Fitting a nanobody to the yeast protein YDL144C

How does a binder grip a surface where small side chains and exposed backbone lie among charged residues? It has to cover the nonpolar parts without stranding a charge away from water. That is the problem a nanobody faces at this site on YDL144C, an uncharacterized protein from Saccharomyces cerevisiae. All structures and binding outcomes here are computational estimates, and none has been measured.

The target: MSRILVIGAGGVGVITALSLWLKKESDVSLVVRSDYDRVLKHGYTIESCDYGRLEGWRPHHIYSSVEDAASAADNQGYNYIVVTTKNIIDGPVNSRVSNIIRPVLEKNKELHGPQLTTHILLVQNGIDIEKEIWAEFPREQYRYTVLSGIQLIGSTKIGSGHISQVGQDHLSCGAFDPQDAAAIQAANDFVRMYSNEGQNFVEFDPRVRYSRWKKLLYNAAINTSTALVGLDVPRCLEFGVNKKSTEIEVFHPAMREIIAIAASEGIIIEEEFITMFTEITRKKVFKPSMCVDCEKGQLMELEVILGNPIRIAKRNGVATPTLSILYNLLVLVQAKLKERKGLLKFDEKTATLVDE

The starting nanobody: QLQLVESGGGLVQAGGSLRLSCTASGFTESMGWFRQGPGKEREFVAVISGSGGKTYYVDSVKGRFTISRDNAKNTLYLQMNSLKSEDTAVYYCAARGYEGWSFDYWGKGTRVTVSS

This is the structural model for those sequences.
């Protein structure tokens, strides 16, 4: 029976833990930060379009921190570390994925040495998100694989210990290194452990890089634009000049630039996906995740969604006029959010930033 | 180790045509062309899938350049028509191996000069 640690108890993380728990093939642990005491006493209230209504639900184990999960007396080592947190590269250093997972990776190594291969599943948006893991954990010192989880789900924490899932759970899971046989096997095993036939849709992804670049069409054009203006997708489309300017002058150009960047990395994405991604939420009155994060006063996944593709474009000589405008405006929005959180201070007397 | 050798560069008048070739010493996945003009950074031009079934071109060359490959000969081509002075550059062949990463293998380049 696989031991799985899910890190992040937002809408995505809780539903991930629930799906694994319902399959009854895994020992499921969840890191629950601010909601720990509430969930310990009362469990979760979950309203799920896939799994129904649950009251008082808990996975097999809950912890208030990753450190507590790693140091627990009954910890026998985790086979999987599933990371569902937002990846805020320009945020606090302790929020870096490598720092978040380090206590568990070190404990697994202490308990089992080379006999346990740790499978790190990144269920996060963006591209180049795996590179921090490879840089921080040399393969001669650590036994691990890095897996990609692309999850399309409408799941939100609506209150302490309360989860609402209105969008069907769809997970694509694969290996970042398509020639790593252990990673491929671990991804297939996770698909099997996650699958609840008739209740969710989960599949093995043989082309992780293609899939992440393809999803980036939506994230880099629509998540970013909606976050900048604070509007849902239908309003962005209907409020445009002649009901057309948003898609013609903003969404489509941004998506074409992503296709060009992916192509400069040897990954060809079909142009019909521009229309497909423009249309899939045209009639759905909701705000994409980056817009929601911004409205909640939370930092955005700006670097993995826009910063990383722009850096690749600069290296490869690909023009990104639309993405660059979106990025530079969102850098200002991110700075405003950081200022409100006390992560950035501006001295109004001198009109300059204050280094803390 | 995979080696890429370009050929077919030369001097041509504006409006003319050239065909570049690149021979690979082994198997490749996606292959592409990059170019570096005088005093400029290297820039992406076009890419073709491993099977040859899919292509992509930057806007500045669409309709004028055609990328193709002959997998039996391990050879990549770039047919360049209606050449402009802006197309003057060293053209580099690039290939992606089966590692699933970006273009890791590069040729030494072939010079194309478009005179008016």
């Amino acid at each position: 029976m696989s031991r799985i640690l899910v890190i992040g108890a937002g809408g995505v993380g809780v539903i991930t833990a629930l799906s694994l728990w319902l399959k009854k093939e895994s020992d499921v642990s969840l890191v629950v930060r601010s909601d720990y005491d509430r969930v310990l006493k009362h469990g979760y209230t979950i309203e799920s379009c896939d799994y129904g209504r649950l009251e008082g639900w808990r996975p097999h184990h809950i912890y208030s921190s990753v450190e507590d999960a790693a140091s627990a007396a009954d910890n026998q080592g985790y086979n999987y570390i599933v990371v569902t947190t937002k990846n805020i590269i320009d945020g606090p250093v302790n929020s870096r994925v490598s720092n978040i997972i380090r206590p568990v990776l070190e404990k697994n190594k202490e308990l089992h040495g080379p006999q346990l291969t740790t499978h790190i599943l990144l269920v996060q948006n963006g591209i180049d998100i795996e590179k921090e893991i490879w840089a921080e954990f040399p393969r001669e010192q650590y036994r691990y694989t890095v897996l990609s989880g692309i999850q399309l789900i409408g799941s939100t924490k609506i209150g302490s210990g309360h989860i609402s899932q209105v969008g069907q759970d769809h997970l694509s899971c694969g290996a970042f290194d398509p020639q790593d046989a252990a990673a491929i096997q671990a991804a297939n095993d996770f698909v099997r452990m996650y699958s609840n036939e008739g209740q969710n849709f989960v599949e093995f992804d043989p082309r992780v890089r293609y899939s992440r670049w393809k999803k980036l069409l939506y994230n880099a054009a629509i998540n970013t634009s909606t976050a900048l203006v604070g509007l849902d997708v239908p309003r962005c489309l209907e409020f445009g000049v002649n009901k057309k300017s948003t898609e013609i002058e903003v969404f489509h150009p941004a998506m074409r630039e992503i296709i060009a960047i992916a192509a400069s990395e040897g990954i060809i994405i079909e142009e019909e996906f521009i229309t497909m991604f423009t249309e899939i939420t045209r009639k759905k009155v909701f705000k994409p995740s980056m817009c929601v994060d911004c409205e909640k006063g939370q930092l955005m996944e700006l670097e993995v969604i826009l910063g990383n593709p722009i850096r690749i474009a600069k290296r490869n000589g690909v023009a990104t006029p639309t993405l660059s405008i979106l990025y530079n405006l969102l850098v200002l929005v991110q700075a405003k959010l950081k200022e409100r959180k006390g992560l950035l201070k501006f001295d109004e007397k001198t009109a300059t930033l204050v280094d803390e | 180790q995979l080696q890429l050798v370009e050929s077919g560069g030369g001097l041509v008048q504006a409006g003319g045509s050239l065909r570049l070739s690149c021979t690979a010493s082994g198997f490749t996945e996606s292959m592409g062309w990059f170019r570096q003009g005088p005093g400029k950074e290297r820039e992406f031009v076009a890419v073709i899938s491993g099977s040859g079934g899919k292509t992509y071109y930057v806007d500045s060359v669409k309709g004028r350049f055609t990328i193709s490959r002959d997998n039996a000969k391990n050879t990549l081509y770039l047919q360049m028509n209606s050449l402009k002075s802006e197309d003057t550059a060293v053209y580099y062949c690039a290939a992606r191996g089966y590692e699933g990463w970006s273009f890791d293998y590069w040729g030494k380049g072939t010079r194309v000069t478009v005179s008016s």

In the starting model, the binder's Phe44, Val47, Tyr56 and Phe103 cover a target helix and the loop after it, from Ile259 to Ile268. The binder's third hypervariable loop, CDR3, reaches toward target Gln179 and Arg209. Below, residues numbered up to 116 are the binder's, and higher numbers are the target's. Each variant is compared with the baseline, the best design so far.

Binder Ser30 hydrogen-bonds to the backbone of target Gly266, and Val47 rests against Ala263 and Ile268. Is Ser30Gln/Val47Asp predicted to strengthen or weaken binding?

Prediction: Weaken it greatly. The model no longer places the binder with confidence. A carboxylate on a nonpolar patch is probably costly, and glutamine may be too long for serine's place, but either change could be responsible.

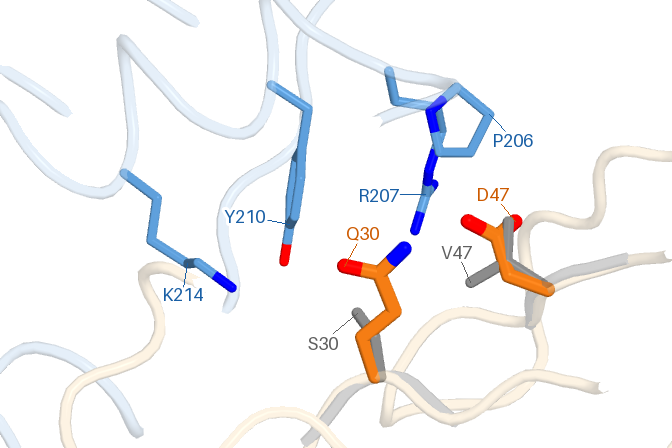
Ser30Gln/Val47Asp, with the old binder laid onto the new pose, old side chains gray, new ones orange, and target Pro206, Arg207, Tyr210 and Lys214 blue. These views use one predicted model apiece and draw its polar contacts as dashes; some don't hold up in repeat predictions, and the text doesn't count them.

Neither Phe27 nor Gly97 keeps steady contact with the target. Does Phe27Ser/Gly97Asp make the binder less effective?

Prediction: No, more effective, and this becomes the baseline. The new residues make no lasting contact either, so the contacts do not explain the gain.

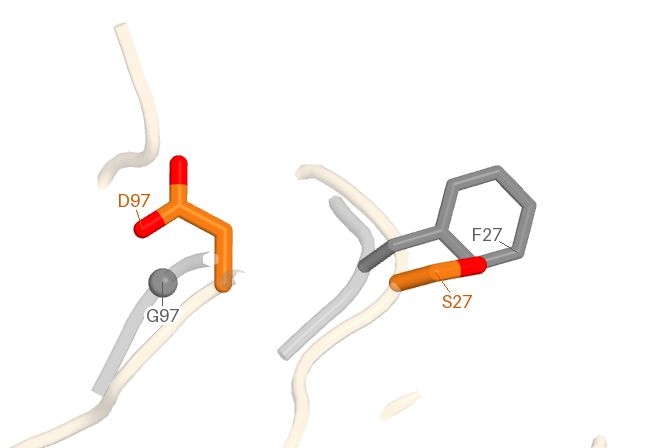
Phe27Ser/Gly97Asp, with no target residue near enough to draw.

Ser30 still holds the target backbone at Gly266, while Glu99 grazes Pro178. If Ser30Leu/Glu99Trp were built, would it beat the baseline?

Prediction: Probably not; it would fall far short. Again, no reliable binding arrangement emerges. Both variants that enlarge Ser30 share this result, suggesting a need for a small hydrogen-bonding residue, though neither changes it alone.

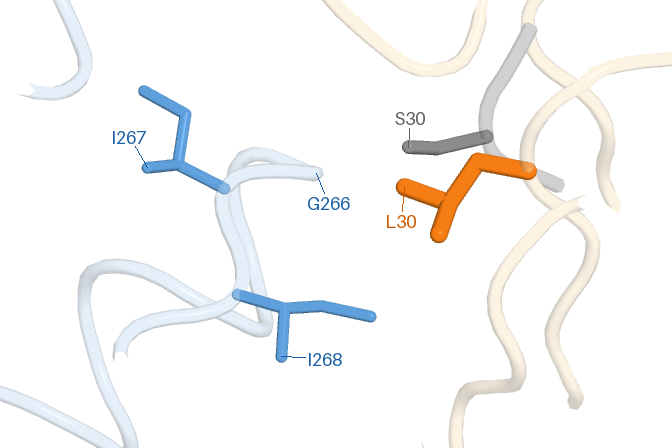
Ser30Leu beside target Gly266, Ile267 and Ile268.

Lys54 lies against target Ile268 and forms a salt bridge with Glu270, while Arg96 skims Glu265 through Ile267. Does Lys54Asn/Arg96Asn bind less or more avidly than the baseline?

Prediction: About equally, so the baseline stays. Asn54 keeps the Ile268 contact without the salt bridge. Elsewhere, Tyr98 gains a hydrogen bond to Pro178 and Trp101 loses one to Arg209. The salt bridge seems dispensable, perhaps because water competes for exposed charges.

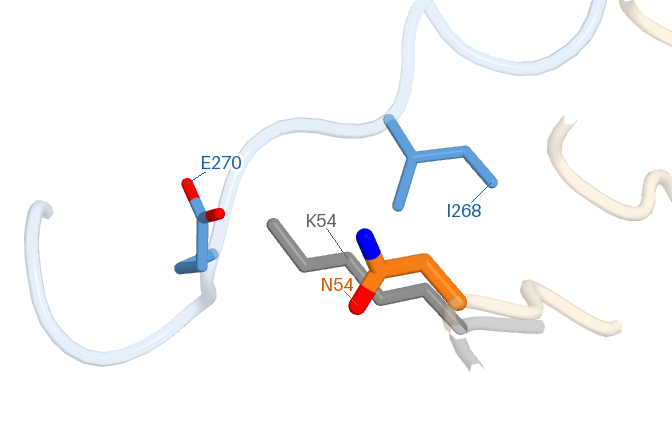
Lys54Asn with target Ile268 and Glu270.

Asp97 has no steady partner on the target, and Glu99 only brushes Pro178. Should we expect Asp97Gly/Glu99Ser to strengthen or weaken binding?

Prediction: Strengthen it slightly, and both changes carry forward. Ser99 settles against target Gln179, and Trp101 gains contact with Glu130. Shedding negative charges near an acidic stretch of the target may help, and Asp97 is evidently not essential.

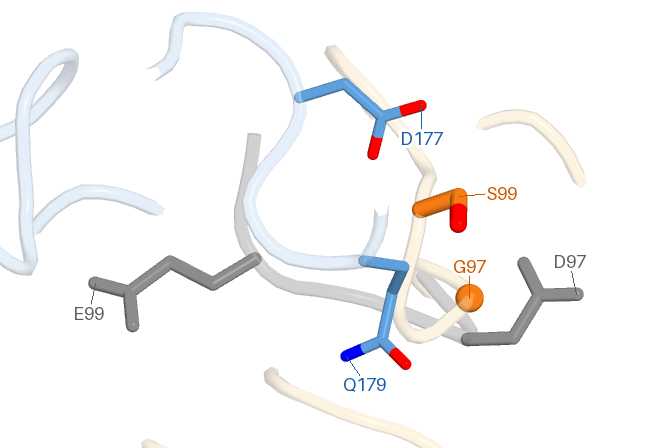
Asp97Gly/Glu99Ser near target Asp177 and Gln179, with the old binder laid onto the new pose.

Gly100 lightly touches target Arg209. Trp101 lies against Glu130, Lys131, Trp134, Phe176 and Arg209, hydrogen-bonding to the first and last. Does Gly100Asp/Trp101Arg render the binder less effective?

Prediction: No, more effective, giving a new baseline. Asp100 fits against Pro178 and Arg209, and both new residues hydrogen-bond to Arg209 through their backbones. Tryptophan's broad packing disappears, so more contact need not mean a better design. The loop may sit more comfortably, but the credit belongs to the pair.

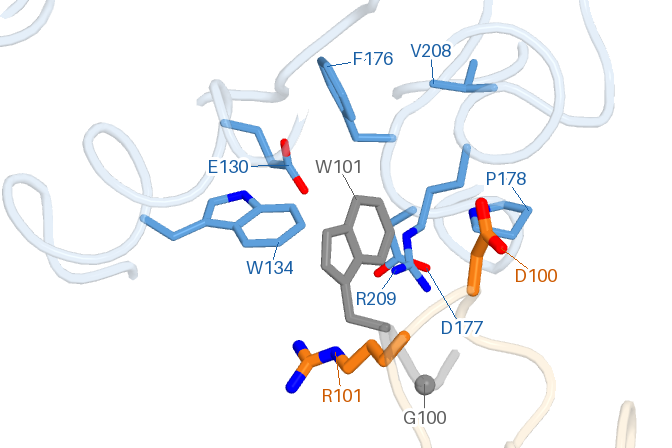
Gly100Asp/Trp101Arg among target Glu130, Trp134, Phe176, Pro178 and Arg209.

Gly50 has no steady target contact, Asp100 touches Pro178 and Arg209, and Ser102 hydrogen-bonds to Glu265. Would Gly50Asp/Asp100Gly/Ser102Ala, once built, outperform the baseline?

Prediction: Probably not; they would be even, and the baseline stands. Asp50 finds no partner, and Gly100 and Ala102 keep only faint contacts. However, Ser99 now hydrogen-bonds to target Asp177, and Arg101 trades its Arg209 bond for a salt bridge with Asp128. These gains may offset the losses.

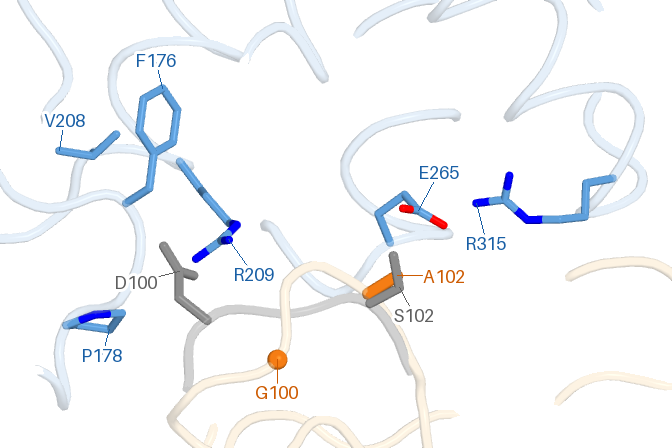
Asp100Gly and Ser102Ala with target Pro178, Arg209 and Glu265.

Lys54 pairs with target Glu270, while the backbones of Asp100 and Arg101 hold Arg209. Does Lys54Gln/Asp100Trp/Arg101Tyr bind less or more avidly?

Prediction: Less avidly. Gln54 hydrogen-bonds to Glu270, and Tyr101 reaches Glu130, Lys131, Trp134 and Arg209. But Trp100 hardly meets Arg209, and Tyr98 loses its packing against Gln179. Adjacent bulky rings may fit this loop poorly, although the change at 54 could contribute.

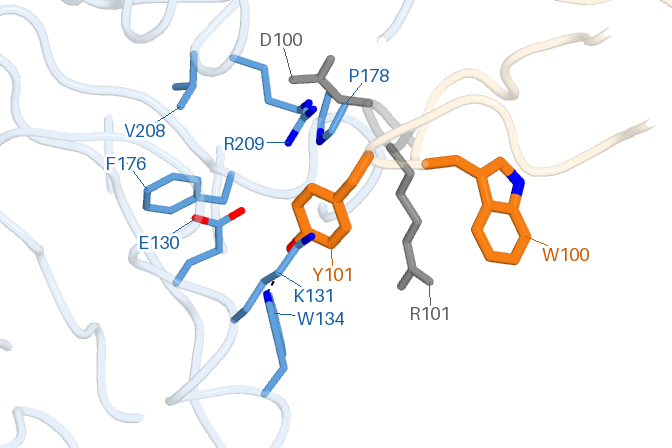
Asp100Trp and Arg101Tyr with target Glu130, Lys131, Trp134 and Arg209.

Val47 sits on target Ala263 and Ile268, Gly50 lacks a partner, and Asp100 meets Pro178 and Arg209. Is Val47Leu/Gly50Asp/Asp100Gly predicted to strengthen or weaken binding?

Prediction: Weaken it. Leu47 reaches Gly266 as well, while Ser30 stops packing there and Tyr98 stops packing against Gln179. Gly100 keeps the backbone bond to Arg209. Because the other two changes appeared in a neutral variant, suspicion falls on leucine, which may crowd a space that suits valine.

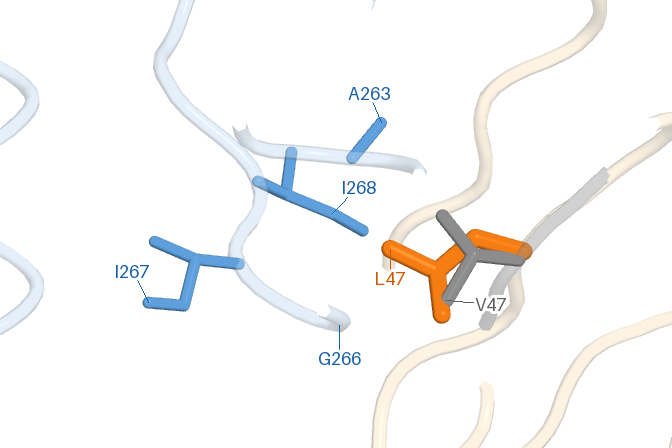
Val47Leu beside target Ala263, Gly266, Ile267 and Ile268.

Phe103 covers the end of the target helix at Ser264, Glu265 and Gly266, with Gly50 and Asp100 placed as before. Does Gly50Asp/Asp100Gly/Phe103Trp make the binder less effective?

Prediction: Yes, less effective. Trp103 keeps those contacts and adds a hydrogen bond to the Ser264 backbone, and binder Glu29 gains a salt bridge with Arg207. The contacts do not readily explain the decline. The larger ring is a plausible cause, though it is not tested alone.

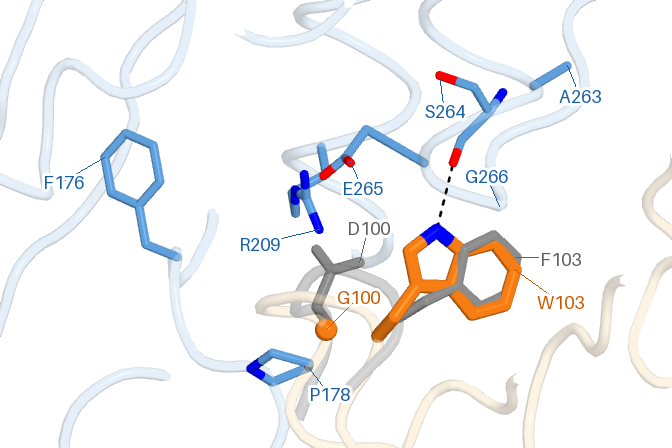
Phe103Trp and Asp100Gly with target Pro178, Arg209, Ser264, Glu265 and Gly266.

Ser49 just reaches target Ile268, Gly50 makes no lasting contact, and Asp100 leans on Pro178 and Arg209. Assuming Ser49Asp/Gly50Ser/Asp100Gly were built, would it beat the baseline?

Prediction: Probably not; they would be level, so nothing carries forward. Positions 49 and 50 remain peripheral. The loop loses its backbone bonds to Arg209, but Ser99 bonds to Asp177 and Arg101 pairs with Glu130. CDR3 appears to have several comparable ways to sit.

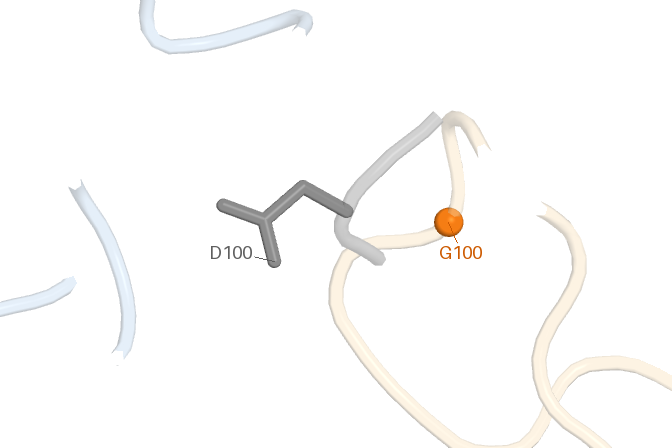
Asp100Gly, with the old binder laid onto the new pose and no target residue close enough to draw.

Tyr98 rests on target Gln179 and hydrogen-bonds to it through the backbone, while Ser49, Gly50 and Asp100 sit as just described. Does Ser49Asp/Gly50Ser/Tyr98Trp/Asp100Ser bind less or more avidly than the baseline?

Prediction: Slightly more avidly, and all four changes are kept. Trp98 lies against Gln179 without the hydrogen bond, and Ser100 grazes Arg209. Ser99 bonds to Asp177, and Arg101 pairs with Asp128 despite nearing the positive Lys131. Only Trp98 and Ser100 distinguish this from the previous variant, so one or both probably supply the edge.

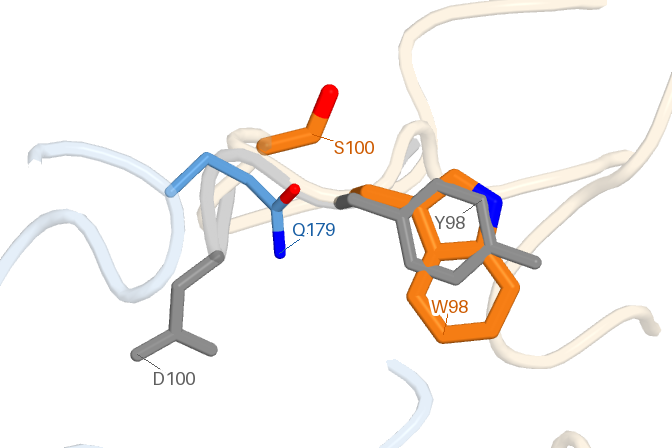
Tyr98Trp and Asp100Ser with target Gln179, the old binder laid onto the new pose.

Thr28 has no steady target contact, Lys54 engages Ile268 and Glu270, and Ser100 brushes Arg209. Is Thr28Leu/Lys54Arg/Ser100Gly expected to strengthen or weaken binding?

Prediction: Neither, and the baseline holds. Arg54 keeps the salt bridge and adds a hydrogen bond to the Ile268 backbone, while Arg96 loses its packing against Gly266. Leu28 and Gly100 add nothing new. Position 54 again seems tolerant of different polar side chains.

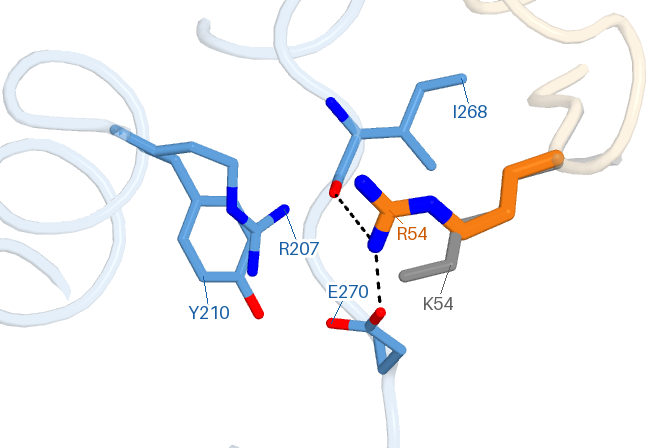
Lys54Arg among target Arg207, Tyr210, Ile268 and Glu270.

Asp49 only skims target Ile268, whereas Tyr56 lies across Ile259, Ala260 and Ala263. Does Asp49Leu/Tyr56Gln render the binder less effective?

Prediction: Yes, far less effective. Leu49 packs against Ile268, and Gln56 touches Ala263 and Ile268 but leaves Ile259 and Ala260. Phe44 also loses Val318. The likeliest cause is removing a flat ring from the helix's nonpolar face, though Leu49 may share the blame.

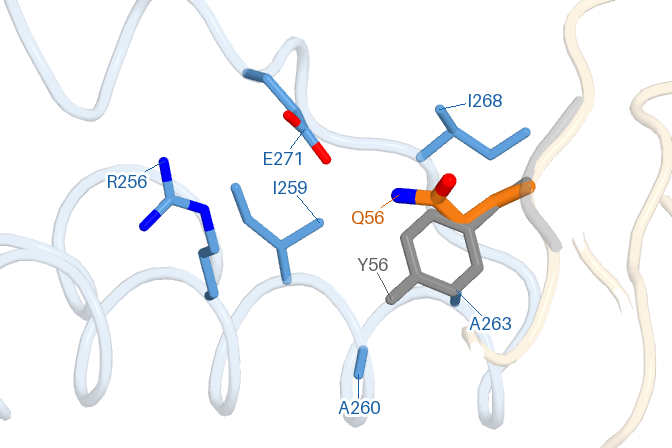
Tyr56Gln with target Ile259, Ala260, Ala263 and Ile268.

Ser99 hydrogen-bonds to target Asp177, and Ser100 has a glancing contact with Arg209. Would Ser99Ala/Ser100Gly, if built, beat the baseline?

Prediction: Probably not; they would be even. Ala99 gives up the hydrogen bond and rests on Gln179, while Gly100 has no steady contact. Arg101 loses Asp128 but meets Trp134. Once more, the loop seems to exchange contacts at little cost.

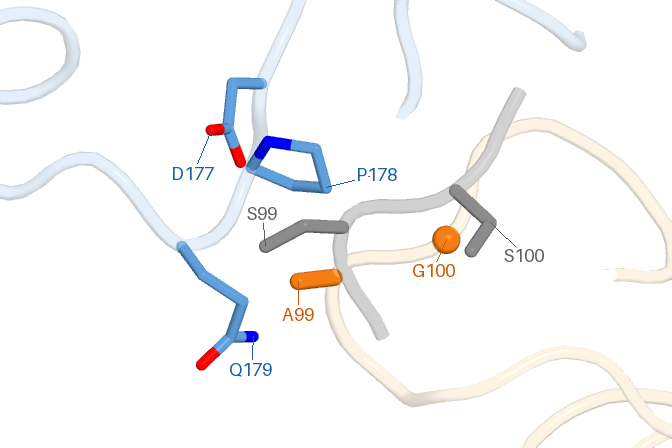
Ser99Ala/Ser100Gly beside target Asp177, Pro178 and Gln179.

The best design overall is therefore Phe27Ser/Ser49Asp/Gly50Ser/Tyr98Trp/Glu99Ser/Gly100Ser/Trp101Arg. Its interface is modelled with confidence, and it is predicted to bind far better than the starting nanobody.

Its sequence: QLQLVESGGGLVQAGGSLRLSCTASGSTESMGWFRQGPGKEREFVAVIDSSGGKTYYVDSVKGRFTISRDNAKNTLYLQMNSLKSEDTAVYYCAARGWSSRSFDYWGKGTRVTVSS

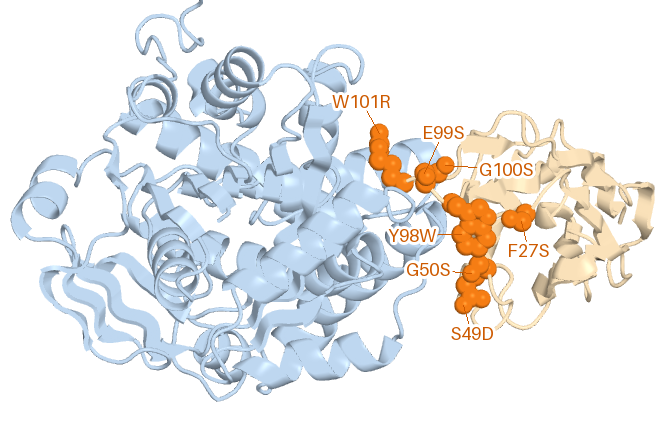
The final complex, with the target pale blue, the binder pale orange and side chains that differ from the start as orange spheres.

What does this target want? The predictions favor close nonpolar cover from Ile259 to Ile268, provided by binder Val47 and the rings of Tyr56 and Phe103, with a small Ser30 bonding to the Gly266 backbone. Binder Phe34, Glu43 and Phe44, never varied, extend the interface over target Asn316 to Val318.

Around this core, the predictions allow more freedom. Position 54 accepts lysine, arginine or asparagine. In CDR3 they favor an aromatic residue at 98 against target Gln179, small residues at 99 and 100, and arginine at 101 within reach of Asp128 or Glu130. Because changes always come in groups, the warnings are inferences: avoid enlarging Ser30 or Phe103, putting charge or extra bulk at 47, removing the ring at 56, or placing large rings at both 100 and 101.